# Side-chain preferences of a minibinder against an AdoMet activation domain

The target, an AdoMet activation domain-containing protein from an Oscillospiraceae bacterium: MNTVFTKTYAEPEYNTKEILRYSASDISSDEIKDYARKCIDEARSDLIYKVCYMETDVAIRGNTVDFGLFKAESKNLSYTLRNSHRAIIFCATVGIKLDRLIAKYMKSDVAKAFMLQAIGTERCESLCDTFINDMKNQYKDKDIFFTPRFSPGYGDLKIDTQKDIFGILDLPRKIGVTLNDSLIISPSKSVTAIVGLSETDCGYSLNKCKNCNIKECTFRQ

The starting binder, of 64 residues: QLDPRYLRELAQFLVELIRNGSTVTMDGRTLRVEDSSGRTFVFHFPDDAEAEFLARELSRLLSQ

Here is the predicted structure of the unmutated complex.
């Protein structure tokens, strides 16, 4: 029996360097850093930090990854999860109010819309890290290692897998996250991902790049 | 290096800027945005792969 859990987190610490990187800004000047902090202050009250997740069995057969409730065909995911018998499947969101704030500025203040877009990306990544660290702490005495996060649309894992994740987690009801027929997630700063619970730690850093010879897979090193 | 999910989100965001009156162009590693008031924002990508991915996503979304 797989149980779906929800958690709400306190505001994670901000990573200003990552915000500036996501804004594609020409570097950390004091003026840009100050502007980012003002945009953070404006966005802060519009942010929530919610995660919906389940732990489930995983079985690997060639390039087929079987979670019981659904299967995925992915060489990259199969390799990442090769030493895992359990996985956590989750969705993280920072809520819809940031989307509304970004939309407010798209016509009137494009620089602010850009910065708020970058802040939302960093906030969602920080929420994912907070969640994963929380899960690692719960498993710290069990000789369990966590694989890197792996999301639909990354590598050779088709974006269509979003549909399966939404179905098993009941995300609209649980945390207010929806998926439309074009596979666009709302709120926009929401992430779905799979993390394996592995009995071994070795080899995972190598597979992010070498097993993803597909050009879309090599953007993160 | 930016992950592909972020680049897809950025492409969708840029399409919304275009729909709201901005002009968006991509020349090599340089992303140029001109808003409806004529103000210009220039963004430089450090990596050809990221810039090329973004340009392809923009072209795909705009051709729909």
């Amino acid at each position: 029996m797989n149980t779906v859990f929800t958690k709400t987190y306190a505001e994670p610490e901000y990573n200003t360097k990552e915000i500036l990187r996501y804004s594609a800004s020409d570097i950390s000047s004091d003026e840009i850093k100050d502007y980012a902090r003002k945009c953070i202050d404006e966005a802060r009250s519009d942010l929530i930090y919610k995660v919906c997740y389940m732990e489930t069995d995983v079985a690997i057969r060639g390039n087929t990854v079987d979670f019981g409730l659904f299967k995925a065909e992915s060489k990259n995911l199969s390799y990442t999860l090769r030493n895992s018998h359990r996985a956590i499947i989750f969705c993280a969101t920072v809520g819809i109010k940031l989307d509304r704030l970004i939309a407010k500025y798209m016509k009137s203040d494009v620089a602010k819309a850009f910065m708020l877009q970058a802040i939302g990306t960093e906030r969602c990544e920080s929420l994912c890290d907070t969640f994963i660290n929380d899960m690692k702490n719960q498993y710290k005495d069990k000789d369990i290692f966590f694989t890197p996060r792996f999301s639909p649309g990354y590598g050779d894992l088709k974006i269509d897998t979003q549909k399966d994740i939404f179905g098993i987690l009941d995300l609209p009801r649980k945390i207010g996250v929806t998926l439309n027929d074009s596979l666009i997630i709302s709120p926009s700063k929401s992430v779905t991902a799979i993390v394996g619970l592995s009995e071994t730690d070795c080899g995972y850093s190598l597979n992010k790049c070498k097993n993803c010879n597909i050009k879309e897979c090599t953007f993160r090193q | 290096q930016l992950d592909p999910r972020y680049l897809r989100e950025l492409a969708q965001f840029l399409v919304e800027l275009i729909r709201n009156g901005s002009t968006v162009t991509m020349d090599g590693r340089t992303l140029r945005v001109e808003d409806s008031s004529g103000r210009t924002f220039v963004f430089h990508f450090p990596d050809d792969a990221e810039a090329e991915f973004l340009a392809r996503e923009l072209s795909r979304l705009l051709s729909q």

The binder's first helix lies across a largely nonpolar patch formed by the target's Ile102, Met106, Val110 and Phe114, which the binder's strands also reach. Near the binder's N-terminus, the target presents Arg21, Tyr22 and Tyr154, along with the charged Glu125 and Lys189.

All structures and outcomes here come from computation, and no affinity has been measured. Each round mutates the baseline, meaning the best design so far, and is compared with it.

## 1. Positions 1 and 20

With glutamine 1 to serine and asparagine 20 to leucine, the variant is predicted to bind less well than the baseline. The binder's Gln1 makes a backbone hydrogen bond to the target's Arg21, which Ser1 only grazes. Leu20, in the first helix, rests on the target's Met106 as asparagine does. The lost bond may matter, but the two mutations cannot be separated.

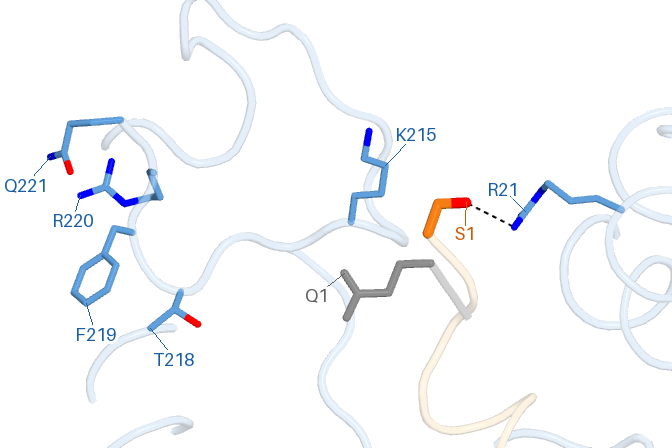
Glutamine 1 to serine near the target's Arg21, with the old side chain gray, the new one orange and target residues blue. In every panel, a dashed line is a polar contact in that particular model; the text follows the consensus of the predictions, so the two can differ.

## 2. Positions 1 and 6

The predicted consequence of glutamine 1 to phenylalanine and tyrosine 6 to phenylalanine is preserved binding, so the baseline stands. Phe1 retains the backbone bond to the target's Arg21. Phe6, in the first helix, still lies against the target's Tyr22 and Thr121 but lacks the hydroxyl that bonds to the Tyr22 backbone. That bond appears dispensable, although a few contacts gained elsewhere could compensate.

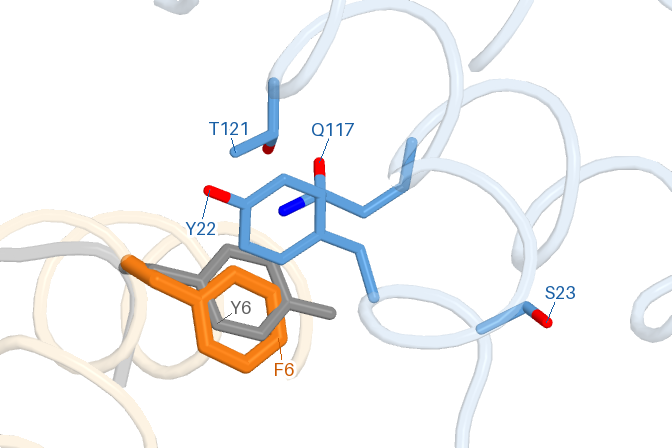
Tyrosine 6 to phenylalanine beside the target's Tyr22 and Thr121.

## 3. Positions 1 and 6

Glutamine 1 to serine with tyrosine 6 to phenylalanine may render the binder about as potent as the baseline in the model, and neither is kept. Phe6 again packs without the hydrogen bond. This time Ser1 holds the backbone bond to the target's Arg21, so serine does not necessarily break it, and its role in round 1 remains uncertain.

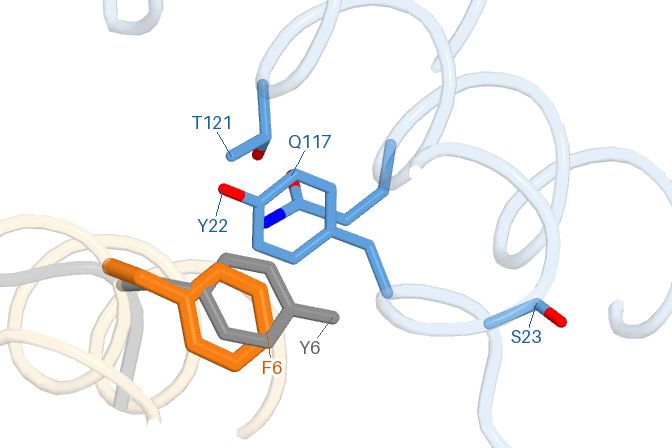
Tyrosine 6 to phenylalanine with the target's Tyr22, Ser23, Gln117 and Thr121.

## 4. Positions 2, 5, 17 and 49

Leucine 2 to phenylalanine, arginine 5 to histidine, leucine 17 to asparagine and alanine 49 to proline leave a much weaker predicted binder. His5 trades arginine's salt bridge with the target's Glu125 for a hydrogen bond to Ser151. Asn17 keeps the target's Met106 but loses Val110 and Phe114, placing a polar amide beside a nonpolar patch. Phe2 and Pro49 make no lasting contact, though proline could disturb the binder's second helix.

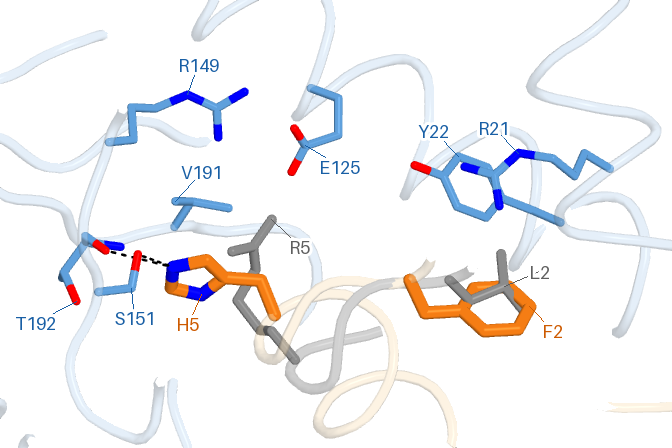
Arginine 5 to histidine and leucine 2 to phenylalanine, with the target's Arg21, Tyr22, Glu125, Ser151 and Val191.

## 5. Positions 2 and 13

Following leucine 2 to alanine and phenylalanine 13 to tryptophan, predicted affinity falls sharply, and the binder cannot be placed reliably. In the baseline, Leu2 only brushes the target, whereas Phe13 sits among the target's Ile102, Met106, Ala113, Phe114 and Gln117. A close fit to the phenyl ring is therefore the likelier thing to have been upset.

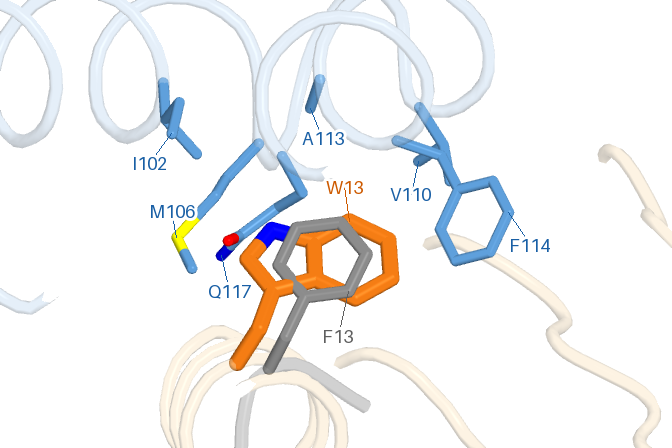
Phenylalanine 13 to tryptophan among the target's Ile102, Met106, Phe114 and Gln117.

## 6. Positions 16, 17, 41 and 53

The variant carrying glutamate 16 to lysine, leucine 17 to asparagine, phenylalanine 41 to leucine and phenylalanine 53 to aspartate looks like a far worse binder in prediction, with no dependable binding mode. Glu16 and Leu17 ordinarily touch the target's Met106, and Phe41, on the third strand, covers the target's Val110 and Ala111. Phe53 makes no regular target contact, so a charge there might act through the binder's fold. No single cause can be assigned.

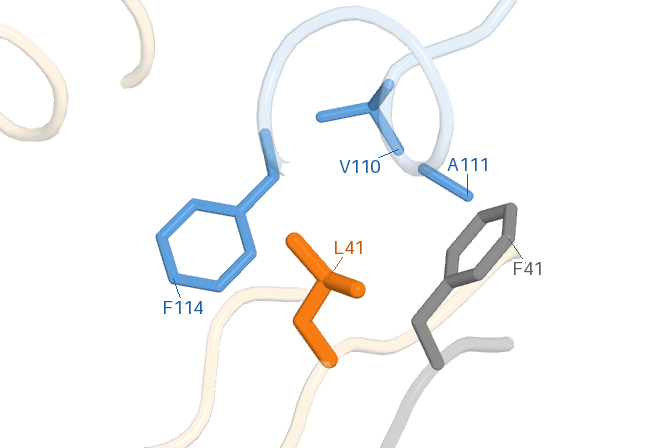
Phenylalanine 41 to leucine near the target's Val110, Ala111 and Phe114.

## 7. Positions 2, 16, 17 and 50

The modelled consequence of leucine 2 to methionine, glutamate 16 to arginine, leucine 17 to methionine and glutamate 50 to arginine is greatly weakened binding. Arg16 still touches the target's Met106, but Met17 and the binder's Asn20 both lose it. Met2 skims the target's Arg21, and Arg50 stays off the interface. These shifts hardly explain so large a loss, and the two charge reversals may contribute.

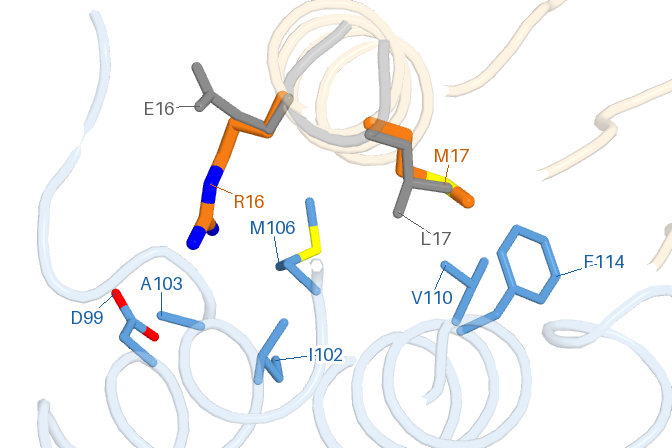
Leucine 17 to methionine and glutamate 16 to arginine, with the target's Met106, Val110 and Phe114.

## 8. Positions 33 and 50

Valine 33 to tyrosine with glutamate 50 to methionine is expected to render the binder far less potent. On the second strand, Tyr33 presses against the target's Val110 and Phe114, which valine scarcely reaches. Meanwhile the binder's Phe41 loses Val110 and its Asn20 loses Met106, suggesting that the ring crowds its neighbors. Met50 contacts nothing steadily, but Glu50 is also replaced in round 7, so an indirect effect remains possible.

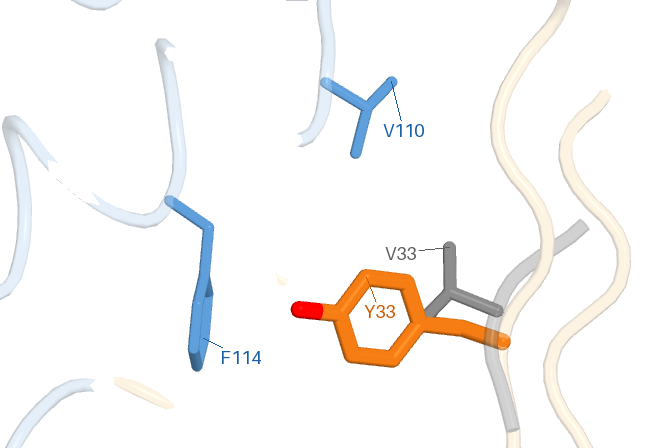
Valine 33 to tyrosine beside the target's Val110 and Phe114.

## 9. Positions 5 and 9

Arginine 5 to tryptophan and glutamate 9 to glutamine leave a stronger predicted binder, which becomes the baseline. Both first-helix residues give up salt bridges, to the target's Glu125 and Lys189 respectively. Trp5 keeps the target's Val191 and spreads over Thr121, Cys124, Glu125 and Tyr154, while Gln9 lies against Lys189 and bonds to the Ser188 backbone. The binder's second helix also gains contacts with the target's Ser182 and Ile184. Broad packing and a neutral hydrogen bond plausibly outweigh ion pairs that compete with water, though neither mutation is tested alone.

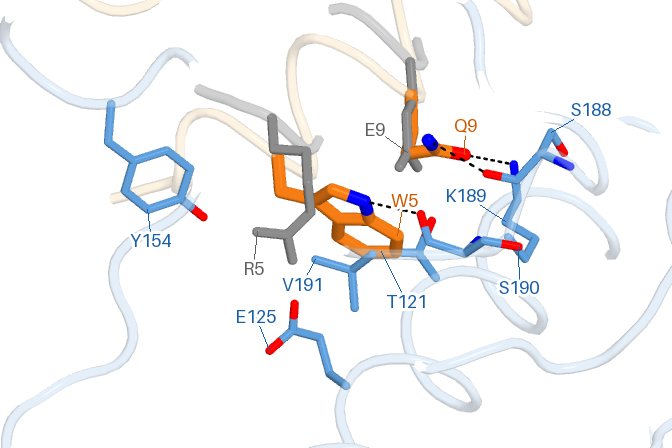
Arginine 5 to tryptophan and glutamate 9 to glutamine, with the target's Thr121, Glu125, Tyr154, Ser188, Lys189 and Val191.

## 10. Positions 4 and 13

After proline 4 to leucine and phenylalanine 13 to tyrosine, computed affinity drops steeply and no trustworthy complex emerges. Pro4 begins the first helix and rests on the target's Tyr154, so its loss may count. Tyr13 would bring a hydroxyl into mostly nonpolar surroundings, again suggesting an exacting pocket.

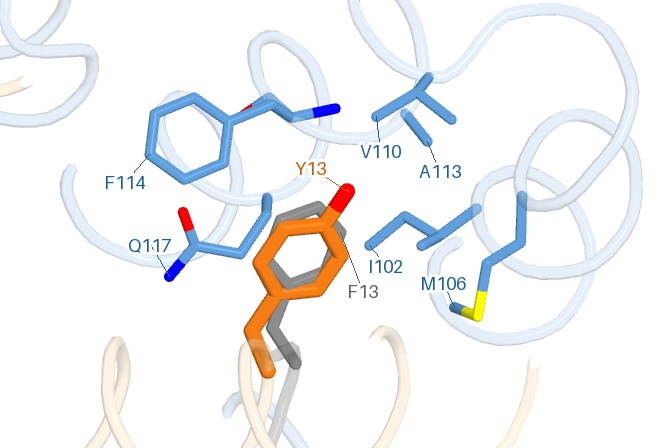
Phenylalanine 13 to tyrosine with the target's Ile102, Met106, Ala113 and Phe114.

## 11. Positions 13 and 43

With phenylalanine 13 to asparagine and phenylalanine 43 to valine, the design looks like a much poorer binder in the model, and its placement is uncertain. Phe43, on the third strand, normally meets the target's Ser23, Ala24 and Phe114. The pair thus removes two rings from around the target's Phe114, probably leaving that surface poorly covered.

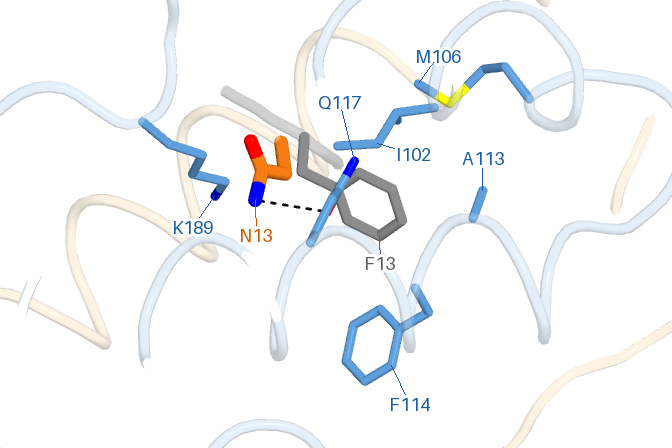
Phenylalanine 13 to asparagine near the target's Met106, Phe114 and Gln117.

## 12. Positions 3, 6, 13 and 35

Aspartate 3 to asparagine, tyrosine 6 to glutamate, phenylalanine 13 to valine and aspartate 35 to tyrosine have severely weakened binding as their predicted consequence. No reliable complex is obtained. Asn3 would remove a like charge near the target's Glu125, but Glu6 replaces the ring on the target's Tyr22, and Tyr35 adds bulk by Val110. Val13 is nonpolar yet presumably too short to fill the pocket.

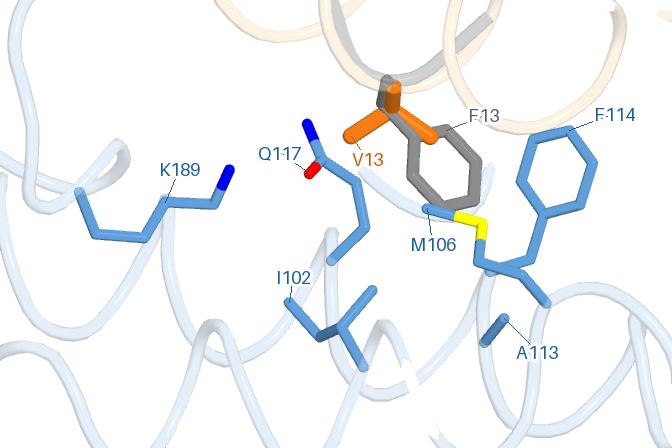
Phenylalanine 13 to valine, laid onto the earlier design's pose, with the target's Ile102, Met106 and Phe114.

## 13. Positions 2, 20, 35 and 64

Leucine 2 to alanine, asparagine 20 to tyrosine, aspartate 35 to asparagine and glutamine 64 to asparagine may render the binder equally potent in prediction, and the baseline is retained. Tyr20 keeps the target's Met106 and Lys107, and Asn35 keeps Val110. The shorter Asn64 touches the target's Ser182 but loses the hydrogen bond. Ala2 remains marginal, and its tolerance here points toward Trp13 as the difficulty in round 5.

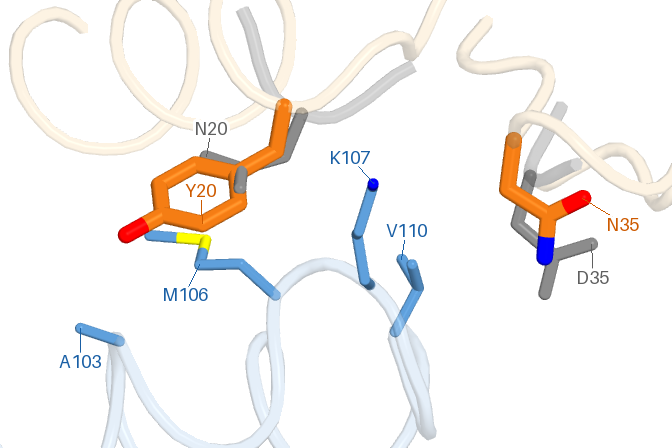
Asparagine 20 to tyrosine and aspartate 35 to asparagine, with the target's Met106, Lys107 and Val110.

## 14. Positions 12, 17, 20 and 41

Glutamine 12 to arginine, leucine 17 to alanine, asparagine 20 to alanine and phenylalanine 41 to valine leave a stronger modelled binder, and all four are carried forward. Where Gln12 hardly reaches the target, the longer Arg12 lies along Ile184 and Ser188 and bonds to the Ile185 backbone. Ala20 and Val41 keep their predecessors' partners. Ala17 touches only the target's Met106, while the binder's Phe13 gains Val110.

Smaller side chains may let this face settle more closely, although Arg12 could equally account for the gain. Since Asn17 loses the same contacts as Ala17, that loss alone is unlikely to explain round 4.

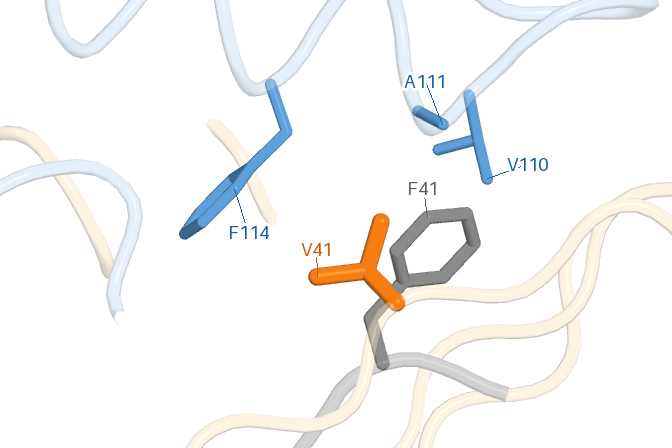
Phenylalanine 41 to valine against the target's Val110, Ala111 and Phe114.

## 15. Positions 2 and 6

Following leucine 2 to tyrosine and tyrosine 6 to phenylalanine, predicted affinity increases, and this variant becomes the baseline. Leu2 now touches the target's Tyr22, whereas Tyr2 covers both Arg21 and Tyr22 and bonds to the Arg21 backbone. Phe6 stays on Tyr22 but gives up its hydrogen bond and Thr121. Because Phe6 brings no gain in rounds 2 and 3, Tyr2 is the likelier contributor, though the two may cooperate.

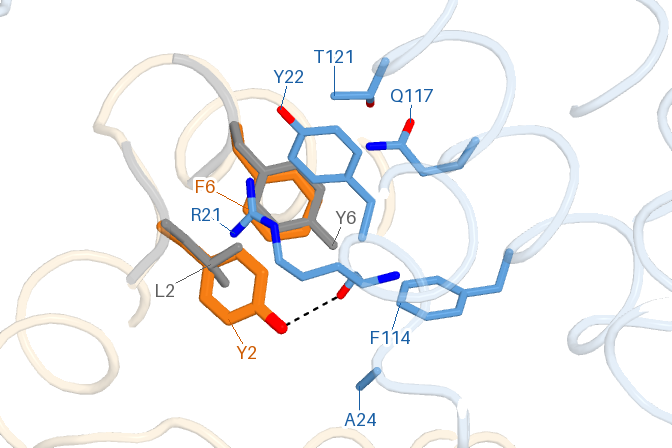
Tyrosine 6 to phenylalanine and leucine 2 to tyrosine, with the target's Arg21, Tyr22 and Thr121.

## 16. Positions 6 and 8

The variant with phenylalanine 6 to tyrosine and arginine 8 to methionine looks like a worse binder by computation. Tyr6 recovers its bond to the target's Tyr22 backbone. Met8, in the first helix, still touches the target's Gly153 but cannot donate arginine's hydrogen bond to its backbone, and the binder's Asp3 loses the target's Tyr154. A looser hold on this target loop may explain the decline, though Tyr6 could also suit the new Tyr2 poorly.

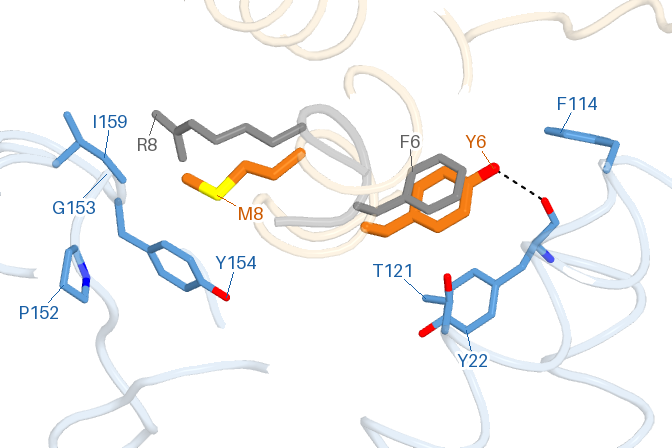
Phenylalanine 6 to tyrosine and arginine 8 to methionine, with the target's Tyr22, Gly153 and Tyr154.

## 17. Positions 3 and 40

The expected consequence of aspartate 3 to serine and threonine 40 to valine is preserved binding, and neither is adopted. Ser3, just before the first helix, keeps the hydrogen bond and packing with the target's Tyr154 while removing the negative charge near Glu125. That repulsion thus seems minor. Val40, on the third strand, loses only threonine's faint contact with the target's Val110 and Ala111.

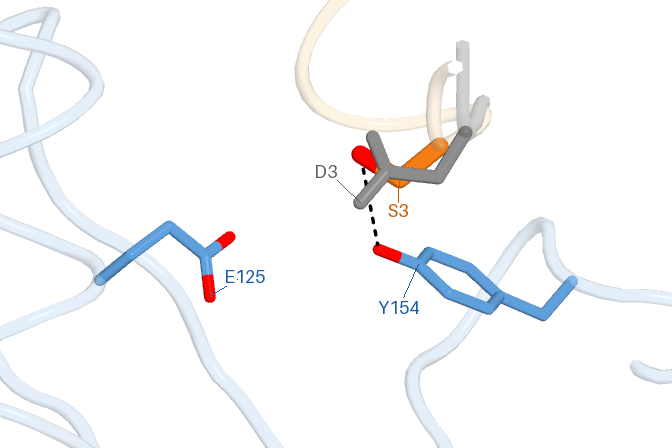
Aspartate 3 to serine beside the target's Glu125 and Tyr154.

## The final design and the target's preferences

The best design combines the mutations of rounds 9, 14 and 15. It has a confidently modelled interface and is predicted to bind far better than the starting binder.

Its sequence: QYDPWFLRQLARFLVEAIRAGSTVTMDGRTLRVEDSSGRTVVFHFPDDAEAEFLARELSRLLSQ

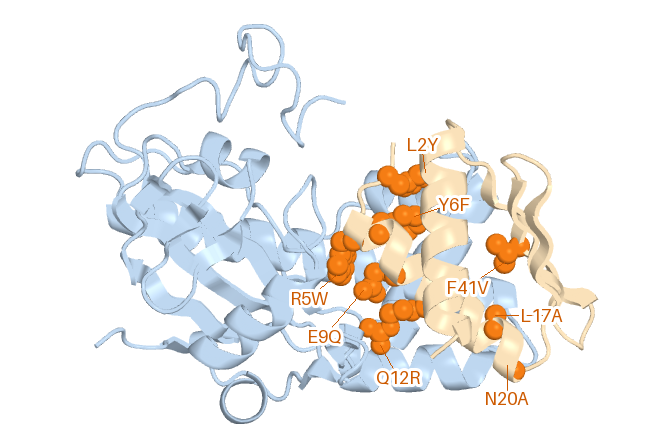
The final complex, with the target pale blue, the binder pale orange and side chains that differ from the start as orange spheres.

The predictions favor an interface centered on the binder's Phe13, set into the patch around the target's Met106 and Phe114, with Leu10 and Phe43 alongside. Every variant with tryptophan, tyrosine, asparagine or valine at position 13 loses a reliable binding mode, although each carries other mutations. Nearby, the favored combination is small and nonpolar, with alanine at 17 and 20 and valine at 33 and 41.

Toward the binder's N-terminus, the predictions favor aromatic rings: tryptophan at 5, over the target's Thr121, Tyr154 and Val191, and tyrosine at 2 with phenylalanine at 6, against Tyr22. The binder's Arg8, Gln9 and Arg12 supply long polar side chains that can reach the target's backbone at Gly153, Ser188 and Ile185. Binder positions 1 and 3 appear more permissive, and the starting salt bridges are dispensable.

The models chiefly discourage replacing Phe13. More tentatively, they argue against bulk at position 33, asparagine at 17, losing Arg8, and drastic changes to the binder's second helix, even at positions that do not touch the target.